How does an antibody grip a surface where oily side chains lie among charged ones? It has to cover the nonpolar patches without burying a charge that has no partner. That is the problem at this site, formed from helix, strand and loop on a glutaredoxin family protein from Actinomycetota.

Target sequence: MDVVDDVVDTREPEIVMYGADWCGDCLRAKSFLNERDIAFAYVDLVAHPEFMAAVMDRNQGARRIPVIVFPDGSHLTEPSNIDLAAKLDEMADAPGSP

Starting antibody Fv: VH: EVQLEESGPELVKPGASVKISCKASGYTFTDAVFNWLRQKPGQGLEWIGWVFDDMTKYNEKFKDKATLTADTSSSIVYMHLSSLTSDDNAVYFCTRRKELVGLEYWGEGTLLTVSS VL: DILMTQTPLSLPVSLGDQASISCRSSQSLLSQTLLTFLEWYLQKPGQSPTLLIYKVSNRASGVPDRFSGSGSGTDFTLKISRVEAEDLGVYYCFQYTFSPSTFGAGTKLEVK

Computed backbone of the complex, before any changes:
């Protein structure tokens, strides 16, 4: 019996970024995460402009990108690299955090 | 829980237009993406398009037939179907997409019958 | 437009059997975003469809673990390990990765 088929309900990265390639802050945030080998799923708002709804829902109707959603359900909107680093450090140090 | 209530069945004459509504309820309002689908008698599902606030996307097959609008203040979306013929006989579903998950909430469908 | 080809179109089974339904896309649904919006829906007679599987292999809330999805690229599969009476109906695959979003023609799961 091969149990590999039963293991993964969560093969996707636990971090999700909503962004667009015309957005400089989005490219910078991508580079920050890639340089640190942090896996994330990227929701391309050019290909799926309707997913701007998820951005607006998190920002009281504002269309601010990027939005990065973390496994604990929290998000950062338009974070600096310093903000990203602080959030990642917080998650690495949290007891019981997945 | 989200509930979607479609307007009731429509019986119309050829050449007429109809406006089908879909009201969302049962949850704190947020911006939402609504999709419309068609299912002809005994046939499969076809994607018509989506509406989100003032943005829309259409299957090109339907761009001259259907117009989608949303009234976000009342949580109602509409589909206007024009120049109706018997080829438009079908059940029309509204459904709300949960962003990365899929079409999670469905109306019960609106039966459209075009007859003389 | 991406054509979604389902096989078989009709799948007679005995209750308790394993069932397997194939869905093949005319173009790869892989994208550089690591997200493939390939979904499976069940429509029971006289009812609206319900979501079973999203992003190829994730079970929607409330869906029993006898349902599993797999695949990548152009080839996708829905499996039901032990068919129950409540599983009968028409199964549709659906891709939302590329516009226009497209359904397969459906697979009717029915008792022999």
């Amino acid at each position: 019996m091969d149990v590999v088929d039963d293991v993964v309900d969560t093969r996707e990265p636990e971090i999700v970024m909503y962004g667009a390639d015309w957005c400089g802050d989005c490219l910078r945030a991508k580079s920050f995460l890639n340089e640190r080998d942090i896996a994330f799923a990227y929701v391309d708002l050019v290909a799926h402009p309707e997913f701007m709804a998820a951005v607006m829902d998190r920002n009281q109707g504002a269309r601010r990108i990027p939005v990065i959603v973390f496994p604990d359900g929290s998000h950062l909107t338009e974070p600096s690299n310093i903000d990203l680093a602080a959030k990642l450090d917080e998650m690495a140090d949290a007891p019981g955090s997945p | 829980e989200v509930q979607l209530e479609e307007s009731g069945p429509e019986l119309v004459k050829p050449g007429a237009s109809v406006k089908i509504s879909c009201k969302a309820s049962g949850y704190t309002f947020t911006d939402a993406v609504f999709n419309w689908l068609r299912q002809k008698p005994g046939q499969g599902l076809e994607w018509i398009g989506w509406v989100f606030d003032d943005m829309t996307k259409y299957n090109e097959k339907f761009k001259d037939k259907a117009t989608l609008t949303a009234d976000t203040s009342s949580s109602i979306v509409y589909m206007h179907l024009s120049s109706l013929t018997s080829d438009d006989n079908a059940v029309y579903f509204c459904t709300r997409r949960k962003e990365l998950v899929g079409l999670e909430y469905w109306g019960e469908g609106t039966l459209l019958t075009v007859s003389s | 437009d991406i054509l979604m080809t389902q096989t078989p179109l009709s799948l007679p089974v005995s209750l308790g059997d394993q069932a397997s339904i194939s869905c093949r896309s005319s173009q790869s649904l892989l994208s550089q975003t690591l997200l493939t919006f390939l979904e499976w829906y069940l429509q029971k007679p006289g009812q609206s469809p319900t979501l079973l599987i999203y992003k190829v292999s994730n079970r929607a809330s409330g869906v029993p673990d006898r349902f599993s999805g797999s695949g990548s690229g152009t080839d996708f599969t829905l499996k039901i390990s032990r068919v129950e009476a409540e599983d009968l109906g028409v199964y549709y695959c659906f891709q939302y990765t590329f516009s226009p979003s497209t359904f397969g023609a459906g697979t009717k799961l029915e008792v022999k």

Every structure and binding outcome here is a computational prediction, with no experiment behind it. Antibody residues are marked HC (heavy chain) or LC (light chain), and numbering is sequential along each chain. Each mutant is built on the current lead, initially the starting Fv, and compared with it.

## Mutant 1: LC T33K/L35S

In CDR-L1, LC T33 makes a backbone hydrogen bond with target Y42, while LC L35 packs against target A41 and V43. Does LC T33K/L35S bind at least as well as the current lead?

Result: No, it is predicted to fall far short. No reliable pose emerges. Added charge and lost nonpolar bulk may both disturb the fit along this strand, but their effects cannot be separated.

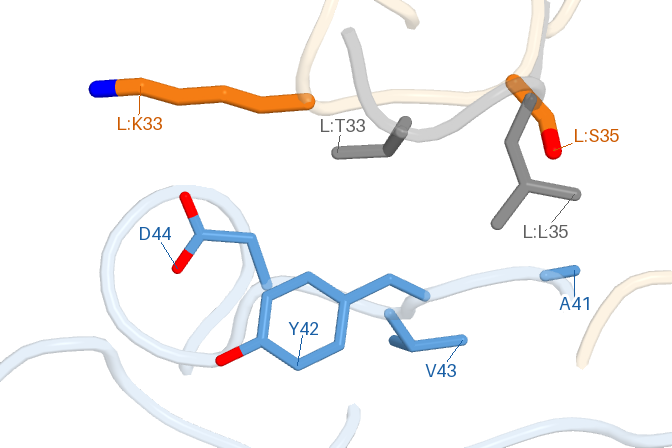
LC T33K/L35S is laid onto the earlier pose by target A41, Y42, V43 and D44, with old side chains gray, new ones orange and target residues blue. Throughout, dashed lines are the polar contacts of just the one model drawn; a bond that most other predictions lack is treated as absent in the text.

## Mutant 2: HC D31I

HC D31, in CDR-H1, only grazes target A53. With isoleucine there, is binding retained, improved or reduced?

Result: Predicted binding improves, and HC D31I is carried forward. The isoleucine rests on target A53 and M56. This nonpolar helix face probably suits a hydrocarbon better than a carboxylate, which is costly to strip of water.

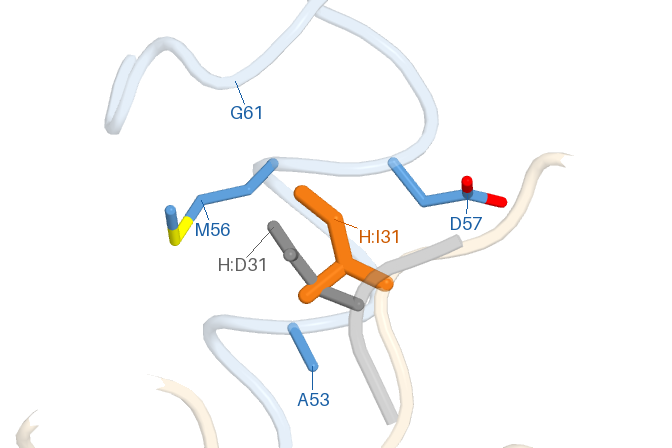
HC D31I with target A53, M56, D57 and G61.

## Mutant 3: HC R97N/E99K

In CDR-H3, HC R97 lies against target F51. HC E99 hydrogen-bonds to target Y18, touches A54 and forms a salt bridge with R58. Does HC R97N/E99K make the antibody bind better?

Result: No, modelled binding is far worse, with no dependable pose. Lysine would face target R58 with a like charge, a plausible cause, though the asparagine may contribute too.

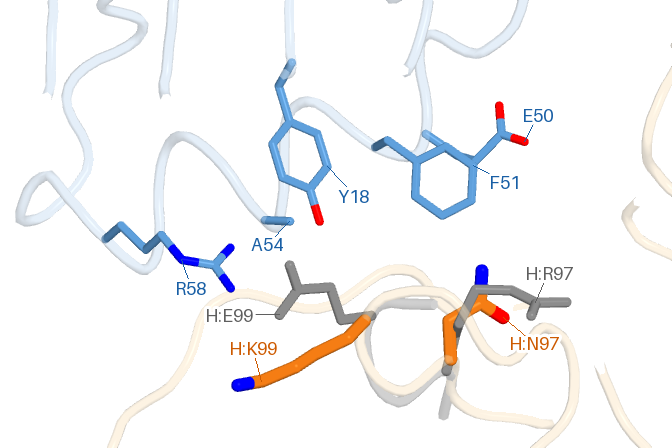
HC R97N/E99K with target Y18, E50, F51, A54 and R58.

## Mutant 4: LC Y96R

LC Y96, in CDR-L3, packs against target F51. Is the target held less tightly after LC Y96R?

Result: Yes, less tightly, by prediction. Arginine merely brushes target H48 and F51. HC R97 gains contact with target E50, but HC L100 loses V43. A flexible, charged side chain seems a poor substitute for the aromatic ring.

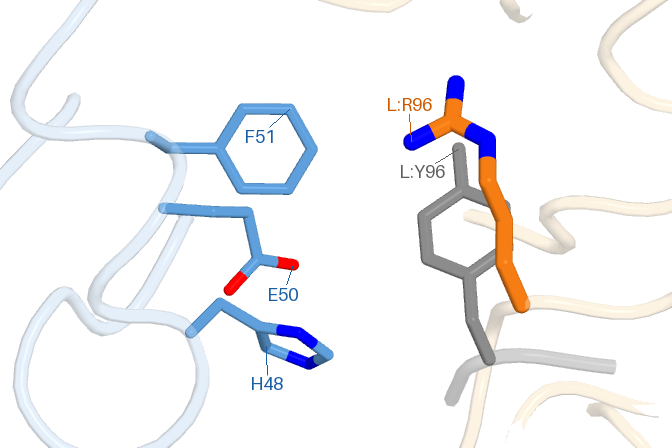
LC Y96R with target H48, E50 and F51.

## Mutant 5: HC R97F

HC R97 also leans on target F51. Does HC R97F reach the standard of the current lead?

Result: Yes, it roughly matches it in the model, and the lead stays. Phenylalanine keeps the contact, and HC E99 now reaches target F51 too, while HC L100 loses V43. The positive charge appears dispensable.

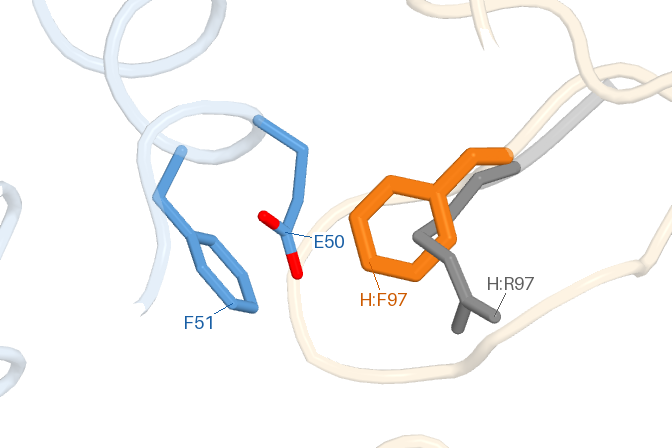
HC R97F with target E50 and F51.

## Mutant 6: HC F52R

HC F52, in CDR-H2, covers target E50, M52, A53 and M56. Does HC F52R keep, raise or lower affinity?

Result: Predicted affinity drops sharply. Arginine only skims target P49, E50, M52 and A53. Despite the nearby acid, this patch is largely nonpolar and probably resists a charged group.

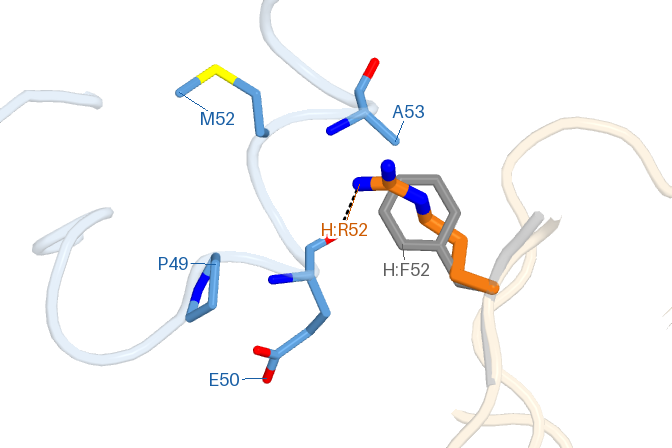
HC F52R with target P49, E50, M52 and A53, the old binder laid onto the new pose.

## Mutant 7: HC V33A

HC V33, in CDR-H1, touches target E50. Does trimming it to alanine help binding?

Result: No, computed binding stays about the same, so the lead is unchanged. Alanine still reaches target E50, suggesting that valine's extra methyl groups add little.

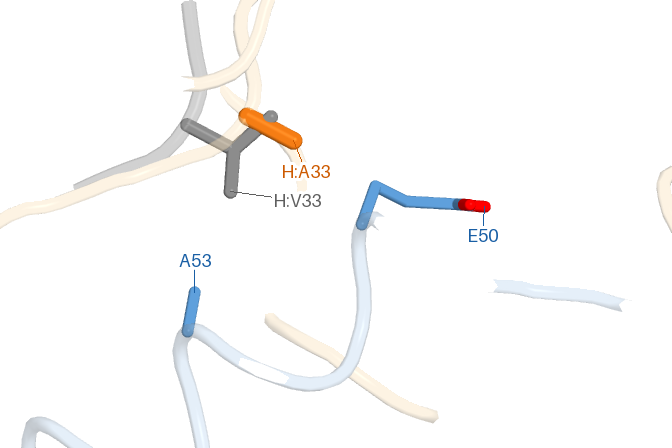
HC V33A with target E50 and A53.

## Mutant 8: HC F29Q

HC F29, also in CDR-H1, makes glancing contact with target D57. Does HC F29Q loosen the grip?

Result: No, the predicted grip is about equal, and the edit is set aside. Glutamine settles against target D57, but closer contact at this polar edge apparently earns little.

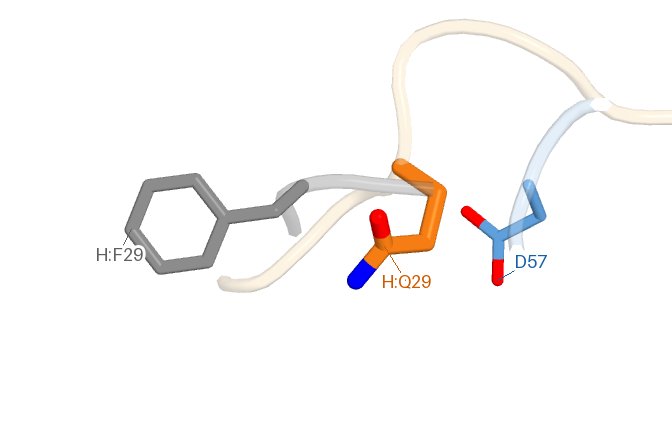
HC F29Q with target D57.

## Mutant 9: LC K55I

LC K55, in CDR-L2, forms a salt bridge with target E12. Can LC K55I keep up with the current lead?

Result: Yes, it is predicted to draw level, without replacing it. The bridge disappears, isoleucine just grazes target T10, and the pose shifts. Water may already weaken this ion pair, though the shift complicates that reading.

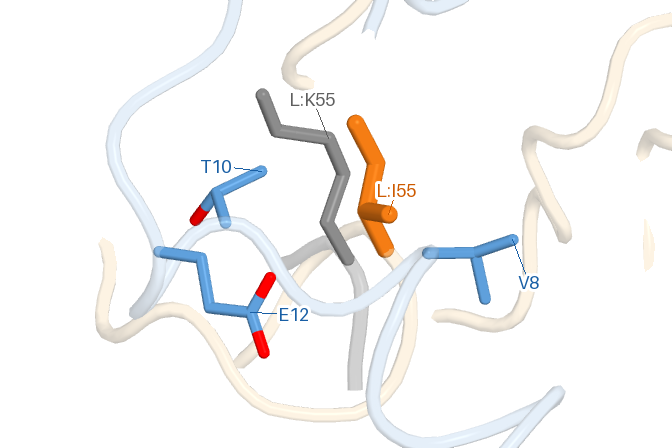
LC K55I with target V8, T10 and E12.

## Mutant 10: HC F52M

HC F52 lies across target E50, M52, A53 and M56. Does HC F52M equal, exceed or trail the current lead?

Result: It exceeds it in predicted binding and becomes the new lead. Methionine packs on the target's M52, A53 and M56. Unlike arginine it is uncharged, and it may follow the helix surface more closely than a rigid ring does.

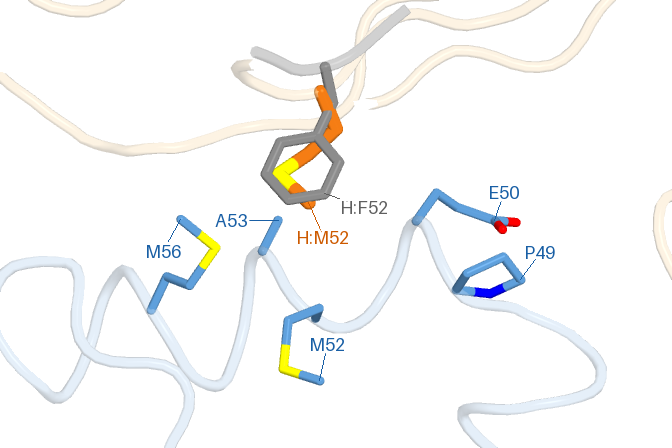
HC F52M with target P49, E50, M52, A53 and M56.

## Mutant 11: HC V101G

HC V101, in CDR-H3, has no lasting contact with the target. Does HC V101G improve binding?

Result: No, it is expected to bind worse. Glycine makes no steady contact either. HC L100 gains target Y18, but HC E99 loses its hydrogen bond to that residue and LC Y96 loses target H48. Valine may brace the loop, which glycine would loosen.

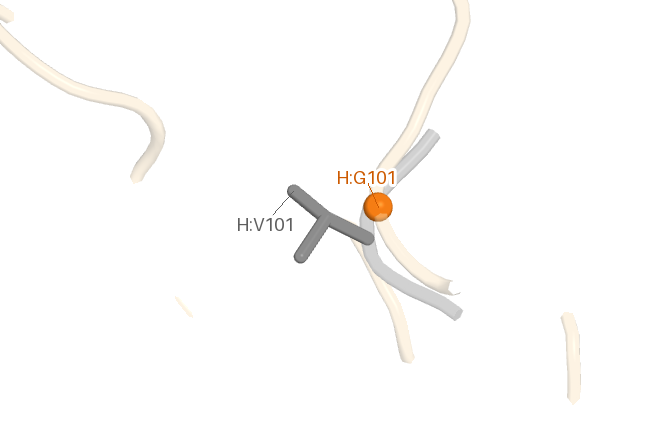
HC V101G, with no target residue close enough to draw.

## Mutant 12: LC L30Y

LC L30, in CDR-L1, makes no steady target contact. Is binding weaker after LC L30Y?

Result: No, it is modelled as about equally tight, and the lead stands. Tyrosine also finds no stable partner. HC M52 gains target E50, while HC E99 nears the like-charged target D57, changes that may offset each other.

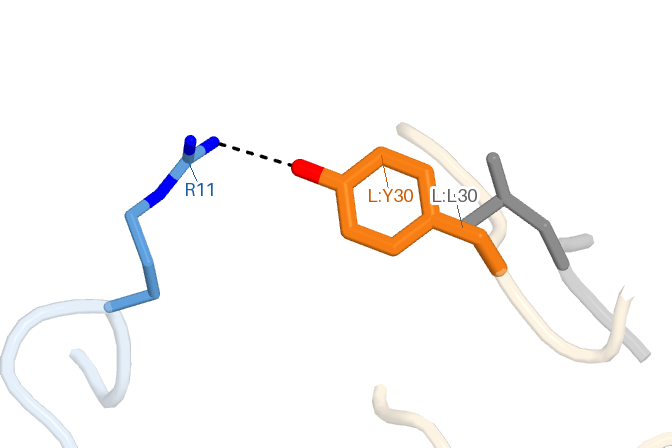
LC L30Y with target R11.

## Mutant 13: HC E104G

HC E104, in CDR-H3, does not consistently touch the target. Is HC E104G at least as good as the current lead?

Result: Yes, about as good by prediction, though it is not adopted. Glycine also stays clear of the target. A salt bridge between HC D53 and target R63 disappears, apparently at little cost.

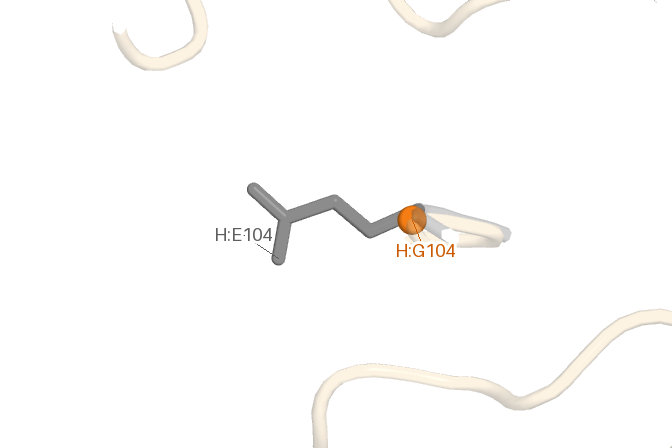
HC E104G, with no target residue within drawing range.

## Mutant 14: HC T28S/V101G

Neither HC T28, in CDR-H1, nor HC V101 holds a steady target contact. Does HC T28S/V101G preserve, strengthen or weaken binding?

Result: Predicted binding weakens. Neither new residue engages the target. HC L100 gains target Y18, while LC L35 loses V43 and LC Y96 loses H48. Since HC V101G alone also does worse, the glycine is the likelier cause.

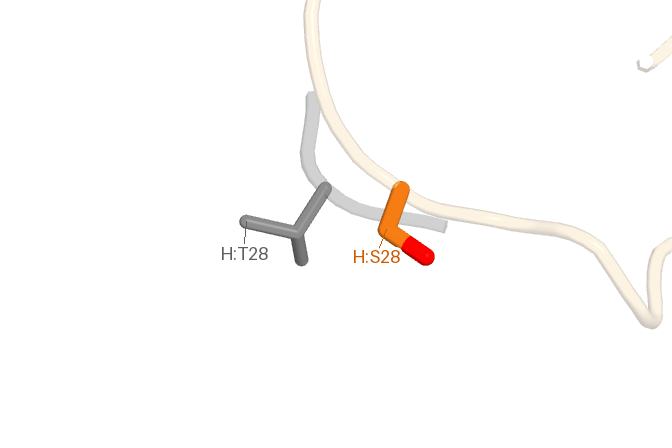
HC T28S, with no target residue near enough to show.

## Mutant 15: LC L30Y/Y96F

LC L30 has no steady partner, whereas LC Y96 now packs against target H48, E50 and F51 and hydrogen-bonds to E50. Does LC L30Y/Y96F bind better?

Result: No, computed binding is much the same, and neither edit is kept. Tyrosine at LC 30 stays unengaged, phenylalanine retains only target F51, and the bridge from HC D53 to target R63 is lost. Taken with LC Y96R, this suggests that the ring matters more than its hydroxyl.

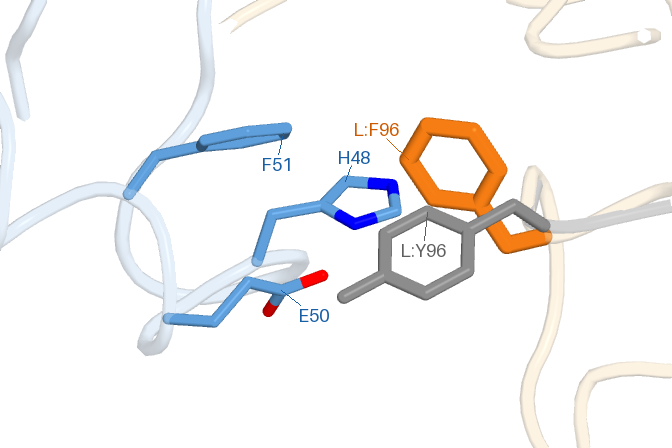
LC Y96F with target H48, E50 and F51.

## Mutant 16: LC L35M

LC L35 sits on target A41 and V43. Is the target bound less tightly after LC L35M?

Result: No, about as tightly in the model, so leucine stays. Methionine keeps target V43 but gives up A41. Another nonpolar side chain of similar size seems adequate on this strand.

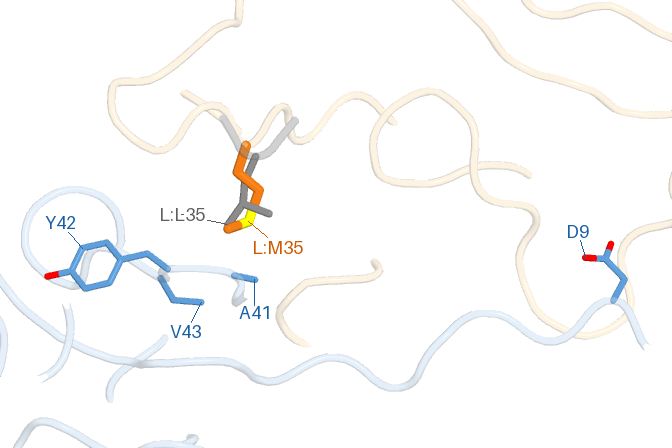
LC L35M with target D9, A41, Y42 and V43.

## Mutant 17: LC N58D

LC N58, in CDR-L2, lightly brushes target E12. Does LC N58D measure up to the current lead?

Result: Yes, it is predicted to match it, leaving the lead in place. Aspartate has no steady target contact, and HC M52 gains target E50. The new charge probably stays in water, where it costs little.

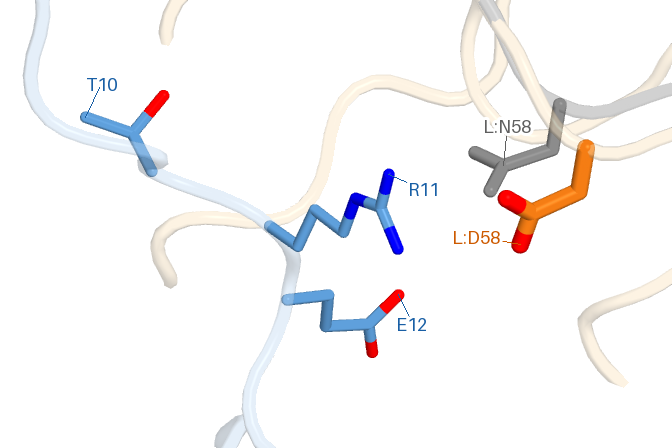
LC N58D with target T10, R11 and E12.

## Mutant 18: HC E99D/LC F37L

HC E99 engages target Y18, A54 and R58, while LC F37, in CDR-L1, packs against target H48 and F51. Does HC E99D/LC F37L retain, surpass or fall below the current lead's binding?

Result: It surpasses it in the prediction, and both edits are kept. Aspartate preserves the hydrogen bond, packing and salt bridge, while leucine touches only target F51. HC M52 gains target E50, but HC D53 loses R63 and HC R97 loses F51. Smaller side chains may let the surfaces settle together, but the contacts do not clearly explain the gain, and neither edit is tested alone.

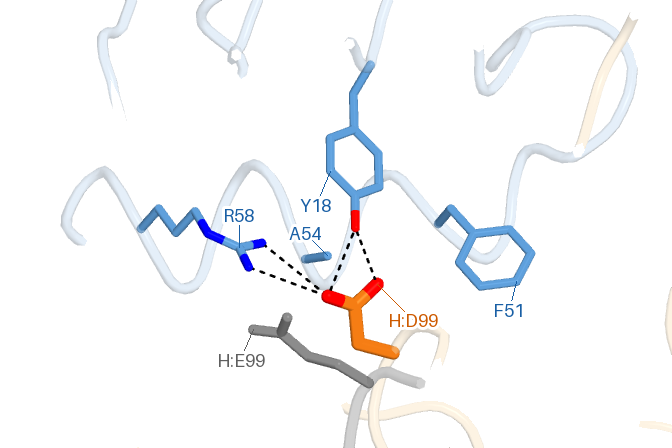
HC E99D with target Y18, F51, A54 and R58.

## What does this target want?

The best design carries HC D31I/F52M/E99D and LC F37L. It is predicted to bind far better than the starting Fv, with a confidently modelled interface.

Final sequence: VH: EVQLEESGPELVKPGASVKISCKASGYTFTIAVFNWLRQKPGQGLEWIGWVMDDMTKYNEKFKDKATLTADTSSSIVYMHLSSLTSDDNAVYFCTRRKDLVGLEYWGEGTLLTVSS VL: DILMTQTPLSLPVSLGDQASISCRSSQSLLSQTLLTLLEWYLQKPGQSPTLLIYKVSNRASGVPDRFSGSGSGTDFTLKISRVEAEDLGVYYCFQYTFSPSTFGAGTKLEVK

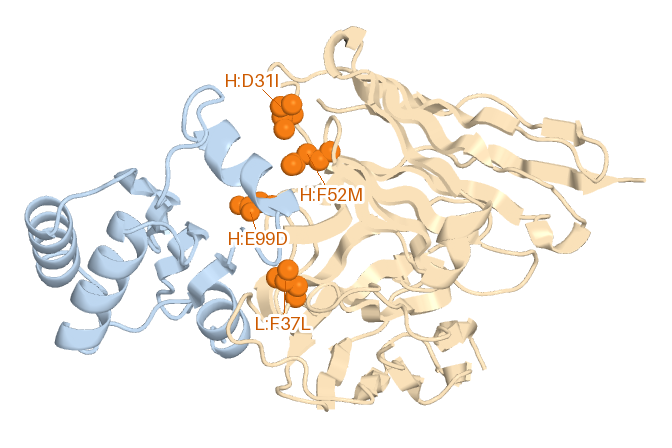
The whole final complex, with the target pale blue, the binder pale orange and side chains that differ from the start as orange spheres.

The predictions favor nonpolar cover for the target's helix: isoleucine at HC 31 over A53 and M56, and methionine at HC 52 beside A53. HC W50 and HC M55, never varied, rest on target P49. Target F51 is surrounded by hydrophobic residues: HC L100, LC L34, LC L37 and an aromatic ring at LC 96.

They also favor an acid at HC 99, facing target Y18 and R58. Along the target's strand and adjoining loop, the final model has backbone hydrogen bonds from LC L34 to Y42 and from LC T33 to D44, with LC L35 supplying nonpolar packing.

What should a designer avoid? The predictions argue against arginine at HC 52 or LC 96, the pairs LC T33K/L35S and HC R97N/E99K, and glycine at HC 101, where valine seems to matter without steadily touching the target.